Substitutions in a nanobody against a Sphingobacterium colicin D immunity protein domain

The target is the colicin D immunity protein domain-containing protein from Sphingobacterium, possibly a single domain of it.

Target sequence: MTKGSTNTENTNFQKYLDLIRGFLSKEITSSVFETRFLQLRREDSQWMKSFSDHKGYRILDTLFLDVDEYVPDELYDLRDQFNINESELRKRLSAHLILLEQILL

Starting nanobody, numbered sequentially along the chain: QVQLVESGGGLVQAGGSLRLSCVVSGSITGPYIMGWYRQAPGKQRELVAAITSDGVIVYVDSVKGRFTISKDNAKKTVYLQMNSLKPEDTADYFCNLMIIRSGSSGVWGQGTQVTVSS

The predicted pose of the binder on its target:
């Protein structure tokens, strides 16, 4: 029984997951999610250490790229294949949440 | 209080097929992930396949093309169709339900044994 292993990551890893959960459960909007998710990354002073020590941070890094590609539906241009809309963002976040929740198990 | 009951395990020859079922009893209050996990003796429990309430599906590489996860909302049941079974698929198979919300919670079934003989 290792009780100390959850203490170090709980500061930020759980915050990222709760934002993703909140967005996918529609507790928060895509605009609120985008703002808070990117801000949490910018404020995460332990990112480099966590990235090397925690498998979940590699998944989070991929998700930050997805959020950077997201545009709201009113700005979405089908001719720009590098941008994604809310529907595609939700699909990508759902697939990665499956993997992130596995890590907490 | 949600409960999960797995069924459909058994002994099968390599190359054979099995279909696992996971029946949910109780209330599901929002979006969720249901998944199949497996654990061979002496090994860690690992994801096999999962499906969200909205139909997003993930498979691990070792089962892609051989296993299919699906759900029947009316029966509150999630299935794992396992084709082209190999001896390395031998394990206890567990169903998991995870409610997607802040402060998420999950529940496990009791498991069903799958044994694939060569």
């Amino acid at each position: 029984m290792t009780k100390g292993s959850t203490n170090t990551e709980n500061t930020n890893f759980q915050k990222y997951l709760d934002l993703i959960r909140g967005f996918l459960s529609k507790e928060i909007t895509s605009s609120v999610f985008e703002t808070r998710f990117l801000q949490l990354r910018r404020e995460d002073s332990q990112w480099m250490k966590s990235f090397s020590d925690h498998k979940g941070y590699r998944i989070l890094d991929t998700l930050f790229l997805d959020v950077d590609e997201y545009v709201p539906d009113e700005l979405y241009d089908l001719r720009d294949q590098f941008n994604i809309n809310e529907s595609e963002l939700r699909k990508r976040l759902s697939a990665h949440l499956i993997l992130l929740e596995q890590i907490l198990l | 209080q949600v409960q999960l009951v797995e069924s459909g395990g058994g002994l099968v020859q390599a190359g054979g097929s099995l279909r696992l079922s996971c029946v949910v009893s109780g209330s599901i209050t929002g979006p969720y992930i249901m998944g199949w996990y497996r654990q061979a003796p002496g090994k860690q429990r690992e994801l096999v396949a999962a499906i969200t309430s909205d139909g997003v599906i993930v498979y691990v590489d070792s089962v892609k093309g051989r296993f299919t996860i699906s759900k029947d909302n009316a029966k509150k049941t999630v299935y794992l169709q396992m084709n082209s079974l190999k001896p390395e698929d031998t394990a206890d198979y567990f169903c998991n339900l995870m409610i997607i919300r802040s402060g998420s919670s999950g529940v496990w079934g009791q498991g069903t044994q799958v044994t694939v003989s060569s």

Nothing here comes from a binding measurement; every structure and outcome is a computed prediction.

Problem. In the starting design, the first parent, Met98 of the binder's CDR3 packs against target Glu101. Is M98R predicted to make the binder stick better?

Solution. No, predicted binding is far worse, and the mutant has no reliable placement on the target. Arginine could in principle pair with Glu101, but its long, charged side chain may be hard to accommodate near target Leu104 and Leu105.

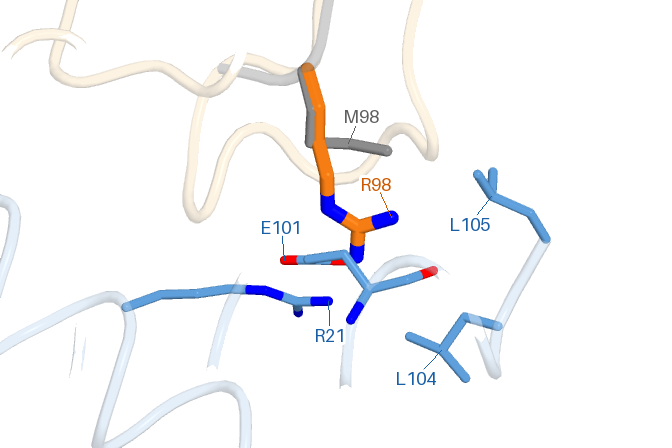
M98R overlaid on the parent's pose near target Arg21, Glu101, Leu104 and Leu105, with the old side chain gray, the new one orange and target residues blue. The close-ups each come from a single predicted structure, whose polar contacts are dashed; the text follows the consensus of the predictions, so the two can differ.

Problem. Binder Val58, in CDR2, rests on target Ala95 and Ile98. Is the target expected to be bound less tightly after V58R?

Solution. Yes, much less tightly in the prediction, which finds no convincing pose. This nonpolar patch probably suits a compact hydrophobic residue and offers nothing to offset a buried charge.

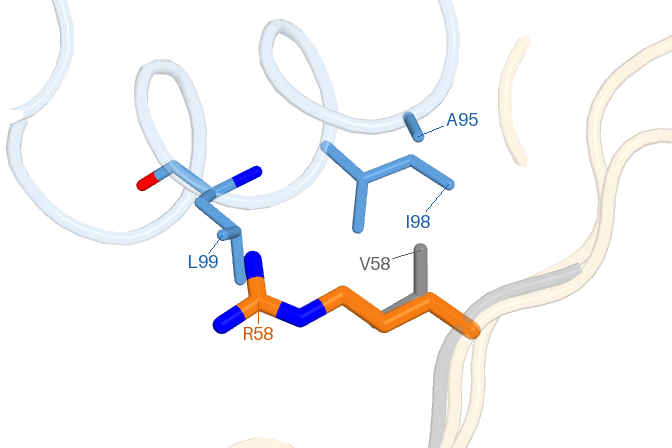
V58R overlaid on the parent's pose beside target Ala95, Ile98 and Leu99.

Problem. Binder Ile33, in CDR1, packs against target Leu97 and Ile98. Should I33M be considered a downgrade from the parent?

Solution. Yes, a predicted downgrade. Methionine touches the same two residues, so the contacts do not explain the loss. The stiffer, branched isoleucine may simply fit them more snugly.

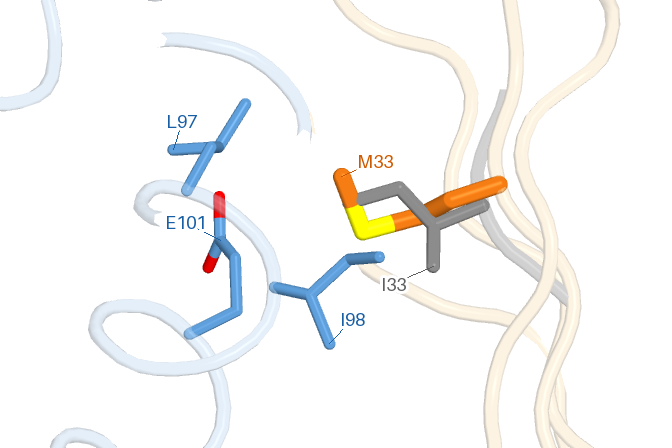
I33M with target Leu97, Ile98 and Glu101.

Problem. Binder Thr52, in CDR2, lies against target Ile98, and binder Met98 against target Glu101. True or false: T52K+M98I would boost predicted affinity.

Solution. False; predicted affinity falls sharply, and no binding arrangement can be trusted. Lysine may bring a charge too close to the hydrophobic target Ile98, but the effects of the two substitutions cannot be separated.

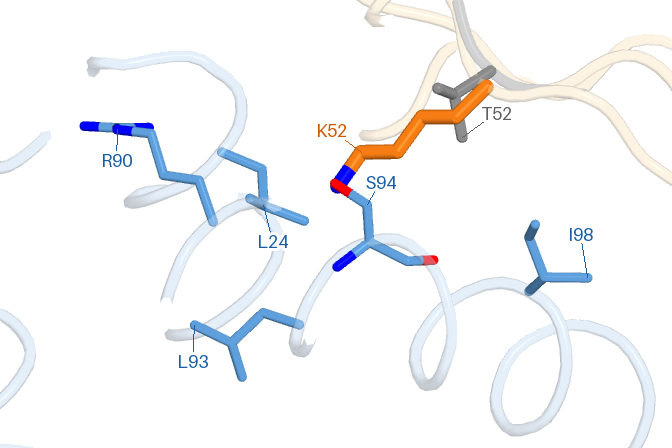
T52K overlaid on the parent's pose among target Leu24, Arg90, Leu93, Ser94 and Ile98.

Problem. Binder Ala50, in CDR2, touches target Ile98, while the backbone of binder Gly103, in CDR3, hydrogen-bonds to target Asp18. Could A50D+G103N strengthen predicted binding?

Solution. No, it is predicted to weaken binding greatly, leaving the complex without a dependable model. Burying a carboxylate against Ile98 would be costly, and replacing glycine could restrict the loop. Either may be responsible.

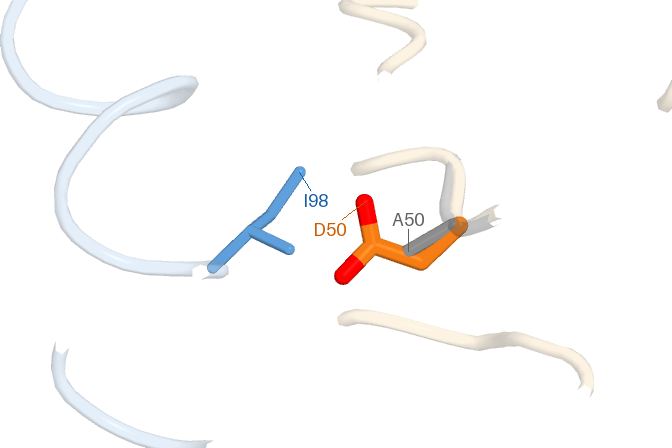
A50D overlaid on the parent's pose next to target Ile98.

Problem. Binder Ser104, in CDR3, only grazes target Arg21. Does S104D make the binder stick better in the model?

Solution. No, modelled binding is much worse, with no credible pose. Although aspartate might attract Arg21, target Glu101 is also close and may repel it.

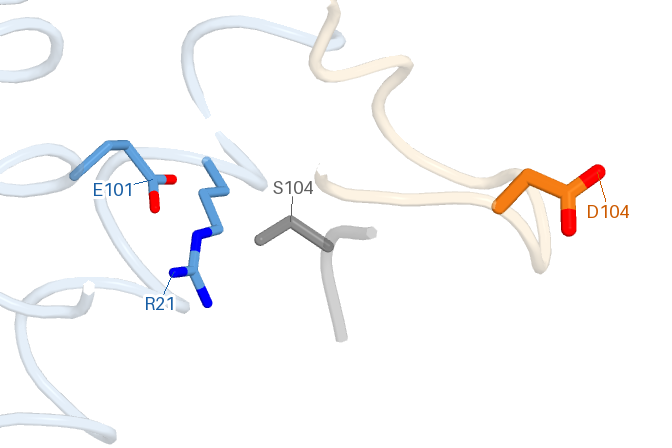
S104D overlaid on the parent's pose near target Arg21 and Glu101.

Problem. Binder Val56, in CDR2, packs against target Lys91, Ser94 and Ala95. Will predicted binding be less tight after V56D?

Solution. Yes, it is predicted to be far less tight, and the mutant's position on the target is uncertain. Valine probably covers the nonpolar parts of these residues, a job that aspartate does poorly even with a lysine nearby.

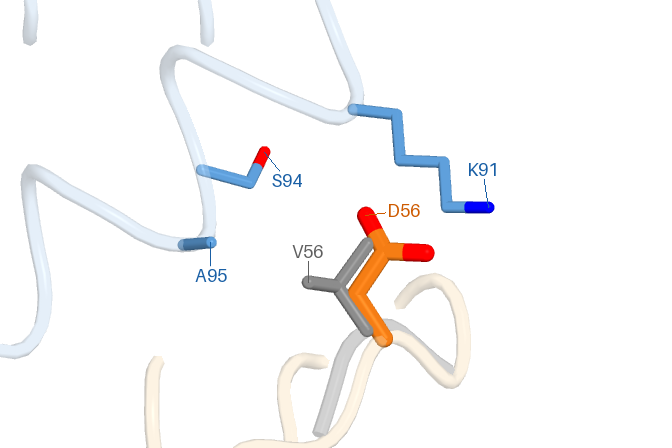
V56D overlaid on the parent's pose beside target Lys91, Ser94 and Ala95.

Problem. Binder Pro31, in CDR1, contacts target Ser25. Does P31W count as a downgrade from the parent?

Solution. No, it is a predicted upgrade and becomes the parent. Trp31 keeps Ser25 and also reaches target Leu24, Ser94 and Leu97, so its broad ring probably covers surface that proline left open. Elsewhere, binder Met98 gains contact with target Leu105, and binder Ile100 with target Glu101.

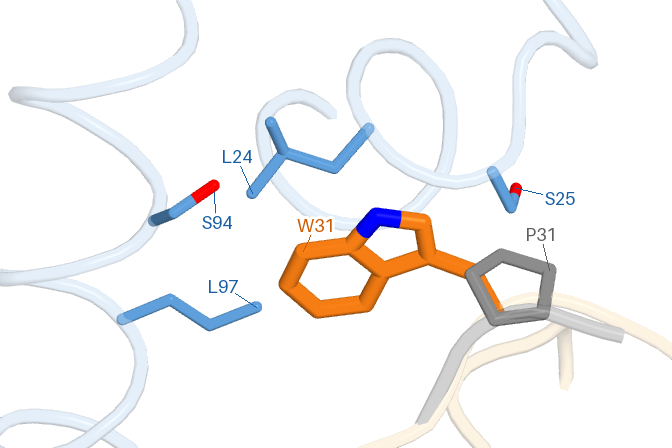
P31W with target Leu24, Ser25, Ser94 and Leu97.

Problem. In this parent, binder Met98 packs on target Glu101 and Leu105, while binder Gly103 has no persistent contact. True or false: M98T+G103R would raise predicted affinity.

Solution. False; predicted affinity stays about level, and the parent is kept. Neither new residue holds steadily to the target, though the backbone of binder Ser102 gains a hydrogen bond to target Glu27. Methionine's packing appears dispensable.

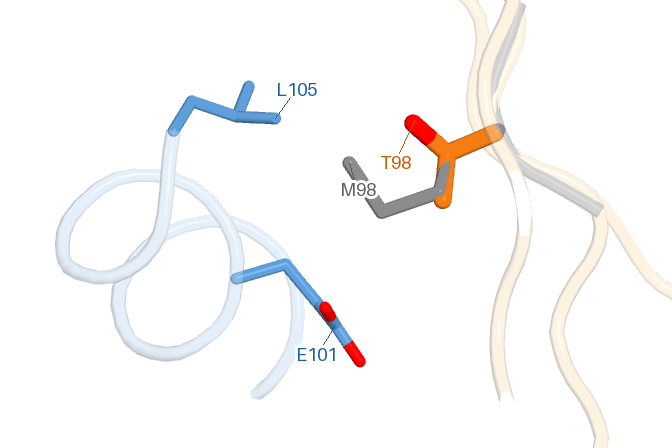
M98T with target Glu101 and Leu105.

Problem. Binder Trp31 lies against target Leu24, Ser25, Ser94 and Leu97, and binder Ile100, in CDR3, against target Arg21, Leu97 and Glu101. Could W31L+I100L tighten modelled binding?

Solution. No, it is expected to loosen binding a great deal, and no reliable pose emerges. Leucine may be too small to stand in for tryptophan, or may fit position 100 poorly. This mutant cannot tell the two apart.

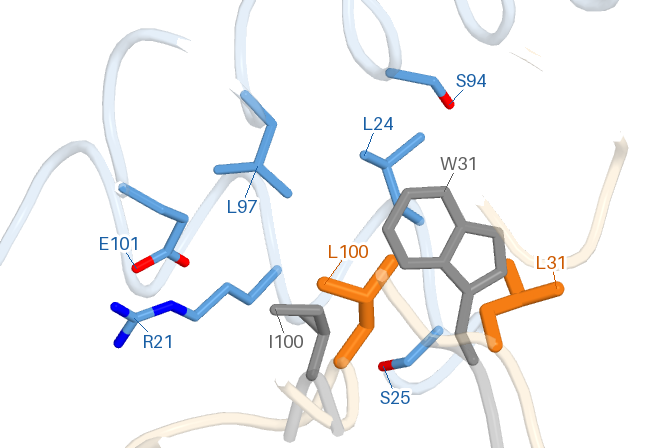
W31L+I100L with target Arg21, Leu24, Ser25, Ser94, Leu97 and Glu101.

Problem. The parent's Met98 touches target Glu101 and Leu105. Is M98T alone predicted to make the binder stick better?

Solution. No, predicted binding stays roughly where it was, so the parent is unchanged. Thr98 just brushes Glu101, and the backbone of binder Ser102 again bonds to target Glu27. The position seems to accept a small neutral residue, in contrast to the earlier arginine.

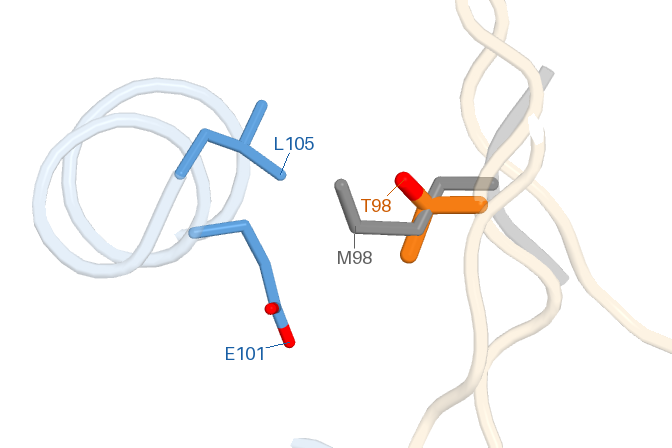
M98T on its own, with target Glu101 and Leu105.

Problem. In the binder's CDR2, Thr52 packs on target Ile98 and Asp54 skims target Ser94. Is the target expected to be held less tightly after T52F+D54N?

Solution. Yes, the predicted hold is much weaker. Phe52 packs on Ser94 instead of Ile98, while Asn54 still skims Ser94. Binder Leu47 picks up target Ile98, but binder Trp31 loses target Leu24, Ser94 and Leu97. The bulky phenylalanine may crowd out the tryptophan, although it is not tested alone.

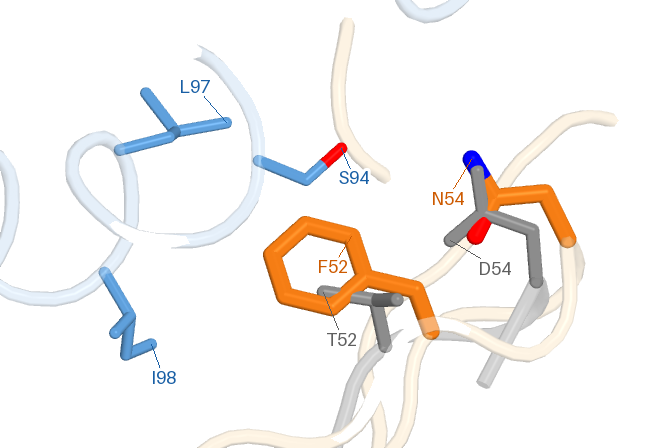
T52F+D54N with target Ser94, Leu97 and Ile98.

Problem. Binder Asp54 lightly touches target Ser94, and binder Val56 sits on target Lys91, Ser94 and Ala95. Should D54G+V56I be regarded as a downgrade?

Solution. Yes, the prediction is a downgrade. Gly54 makes no lasting contact, and Ile56 keeps all of valine's partners. A more flexible loop or a cramped isoleucine could be the cause; the contacts do not settle it.

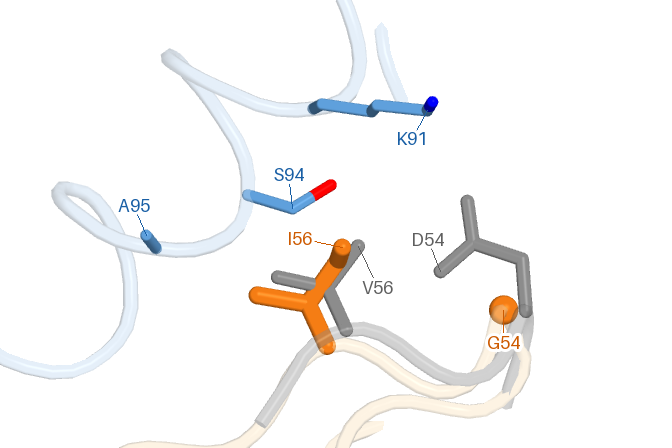
D54G+V56I with target Lys91, Ser94 and Ala95.

Problem. Binder Met98 packs on target Glu101 and Leu105, while binder Gly106, in CDR3, has no steady partner. True or false: M98T+G106S would boost predicted affinity.

Solution. True, predicted affinity goes up, and this mutant becomes the parent. Thr98 grazes Glu101 and Leu105, Ser106 grazes Leu105, and binder Ile33 gains target Glu101. Since M98T alone was neutral, the gain points to Ser106, by itself or together with Thr98. Such light contacts explain little, but serine may steady the loop.

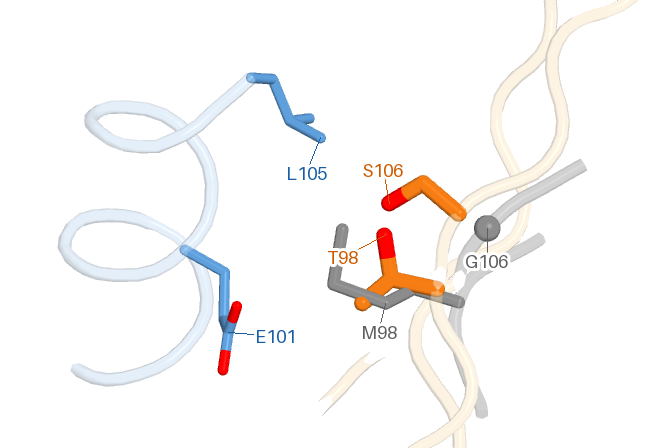
M98T+G106S with target Glu101 and Leu105.

Problem. In the new parent, binder Ser104 hydrogen-bonds to target Arg21 and Glu101. Could S104G improve predicted binding?

Solution. No, it is predicted to reduce binding. Gly104 loses both bonds and only brushes Arg21. New hydrogen bonds from binder Ser102 to target Glu27 and from the binder's Gly103 backbone to target Asp18 apparently do not compensate. A small neutral hydroxyl seems well suited to this pair of opposite charges.

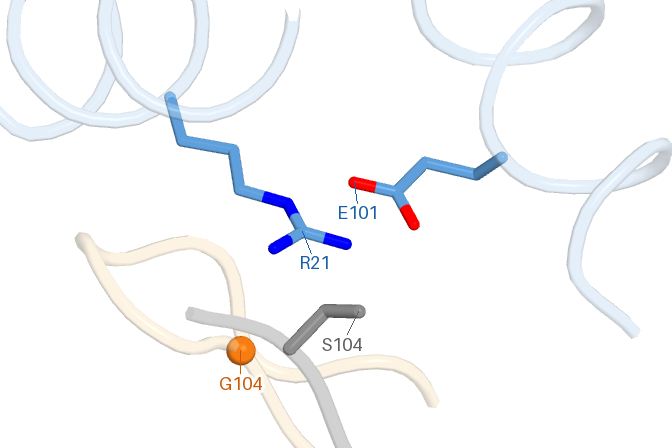
S104G with target Arg21 and Glu101.

Problem. Binder Ile100 now packs on target Arg21 and Glu101, and binder Gly103 faintly touches target Asp18 and Arg21. Does I100L+G103R make the binder stick better in the model?

Solution. No, modelled binding is worse. Leu100 keeps Arg21 but trades Glu101 for target Leu97, Arg103 finds no steady partner, and binder Tyr37 loses target Gln102. G103R was tolerated in an earlier parent, which makes leucine the likelier cause.

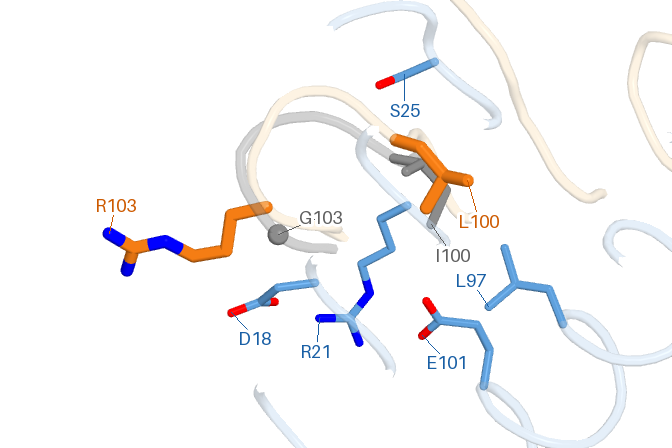
I100L+G103R with target Asp18, Arg21, Ser25, Leu97 and Glu101.

Problem. The parent's Ile100 rests against target Arg21 and Glu101. Is the target predicted to be bound less tightly after I100Q?

Solution. Yes, far less tightly by prediction, with no trustworthy pose. Although both partners are charged, isoleucine probably packs on the hydrocarbon stretches of their side chains, which a polar glutamine would cover less well.

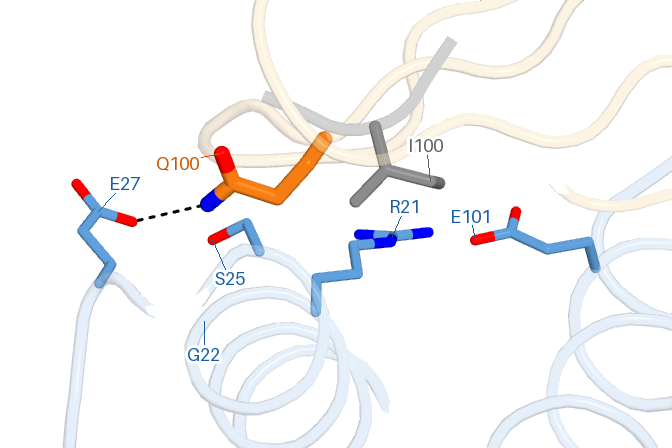
I100Q with target Arg21, Gly22, Ser25, Glu27 and Glu101.

Problem. Binder Ile100 packs on target Arg21 and Glu101, and binder Ser104 hydrogen-bonds to both. Is I100L+S104G a downgrade from the parent?

Solution. Yes, a large predicted downgrade. Leu100 contacts target Leu97 and Glu101 but leaves Arg21, which Gly104 merely grazes. The loss exceeds that of S104G alone, suggesting that isoleucine's shape matters as well as its hydrophobicity.

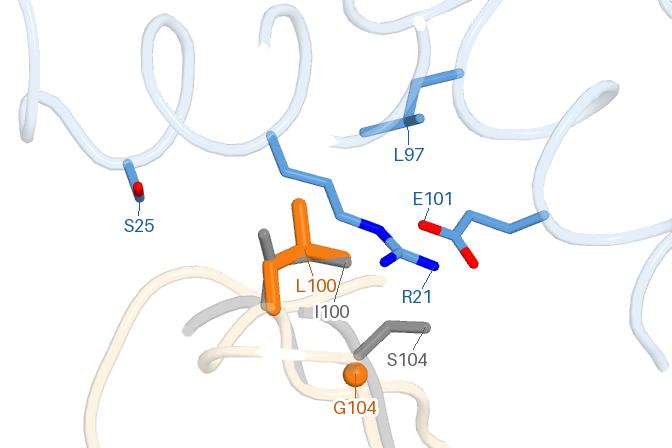
I100L+S104G with target Arg21, Ser25, Leu97 and Glu101.

Problem. Binder Gly30, in CDR1, makes no consistent contact with the target. True or false: G30N would raise predicted affinity.

Solution. False; predicted affinity stays about level, and the parent is retained. Asn30 also stays clear of the target, which probably explains the lack of effect.

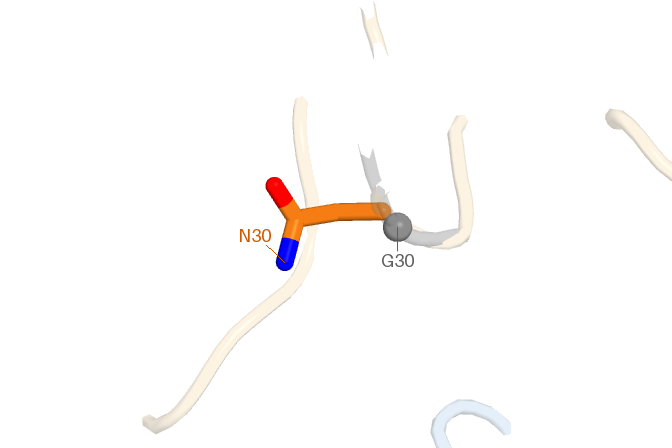
G30N, with no target residue close enough to be drawn.

The best design overall carries P31W+M98T+G106S. Its predicted binding is far better than that of the starting nanobody, and its interface is modelled with moderate confidence.

Final sequence: QVQLVESGGGLVQAGGSLRLSCVVSGSITGWYIMGWYRQAPGKQRELVAAITSDGVIVYVDSVKGRFTISKDNAKKTVYLQMNSLKPEDTADYFCNLTIIRSGSSSVWGQGTQVTVSS

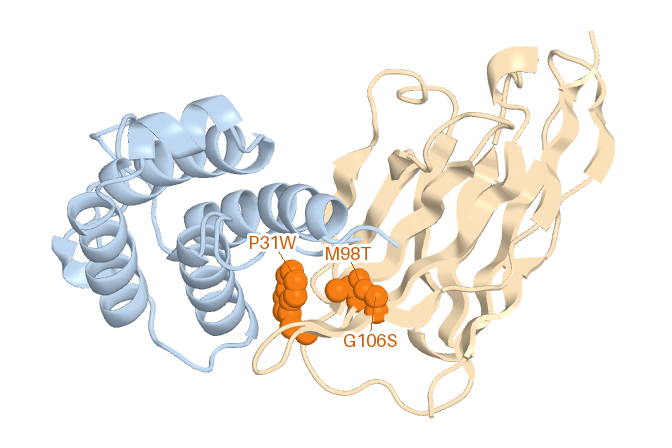
The final complex, with the target pale blue, the binder pale orange and the side chains that differ from the start as orange spheres.

Against this target, the predictions favor close, uncharged packing around its Leu97 and Ile98. On the binder, that means a broad aromatic residue at 31, spanning target Leu24, Ser25, Ser94 and Leu97, a branched isoleucine at 33, and compact residues in CDR2: Ala50, Thr52, Val56 and Val58. The binder's framework residues Tyr37, Leu47 and Trp108, never varied here, cover target Gln102 and Leu105.

At target Arg21 and Glu101, the predictions favor binder Ile100 for packing and Ser104 for hydrogen bonds, with Thr98 and Ser106 together nearby. Binder positions 30 and 103 appear more tolerant. The changes to avoid are new charges at binder positions 56, 58, 98 and 104, methionine at 33, leucine or glutamine at 100, and glycine at 104. Charge at 50 and long or bulky side chains at 52 are also suspect, though they appear only in double mutants.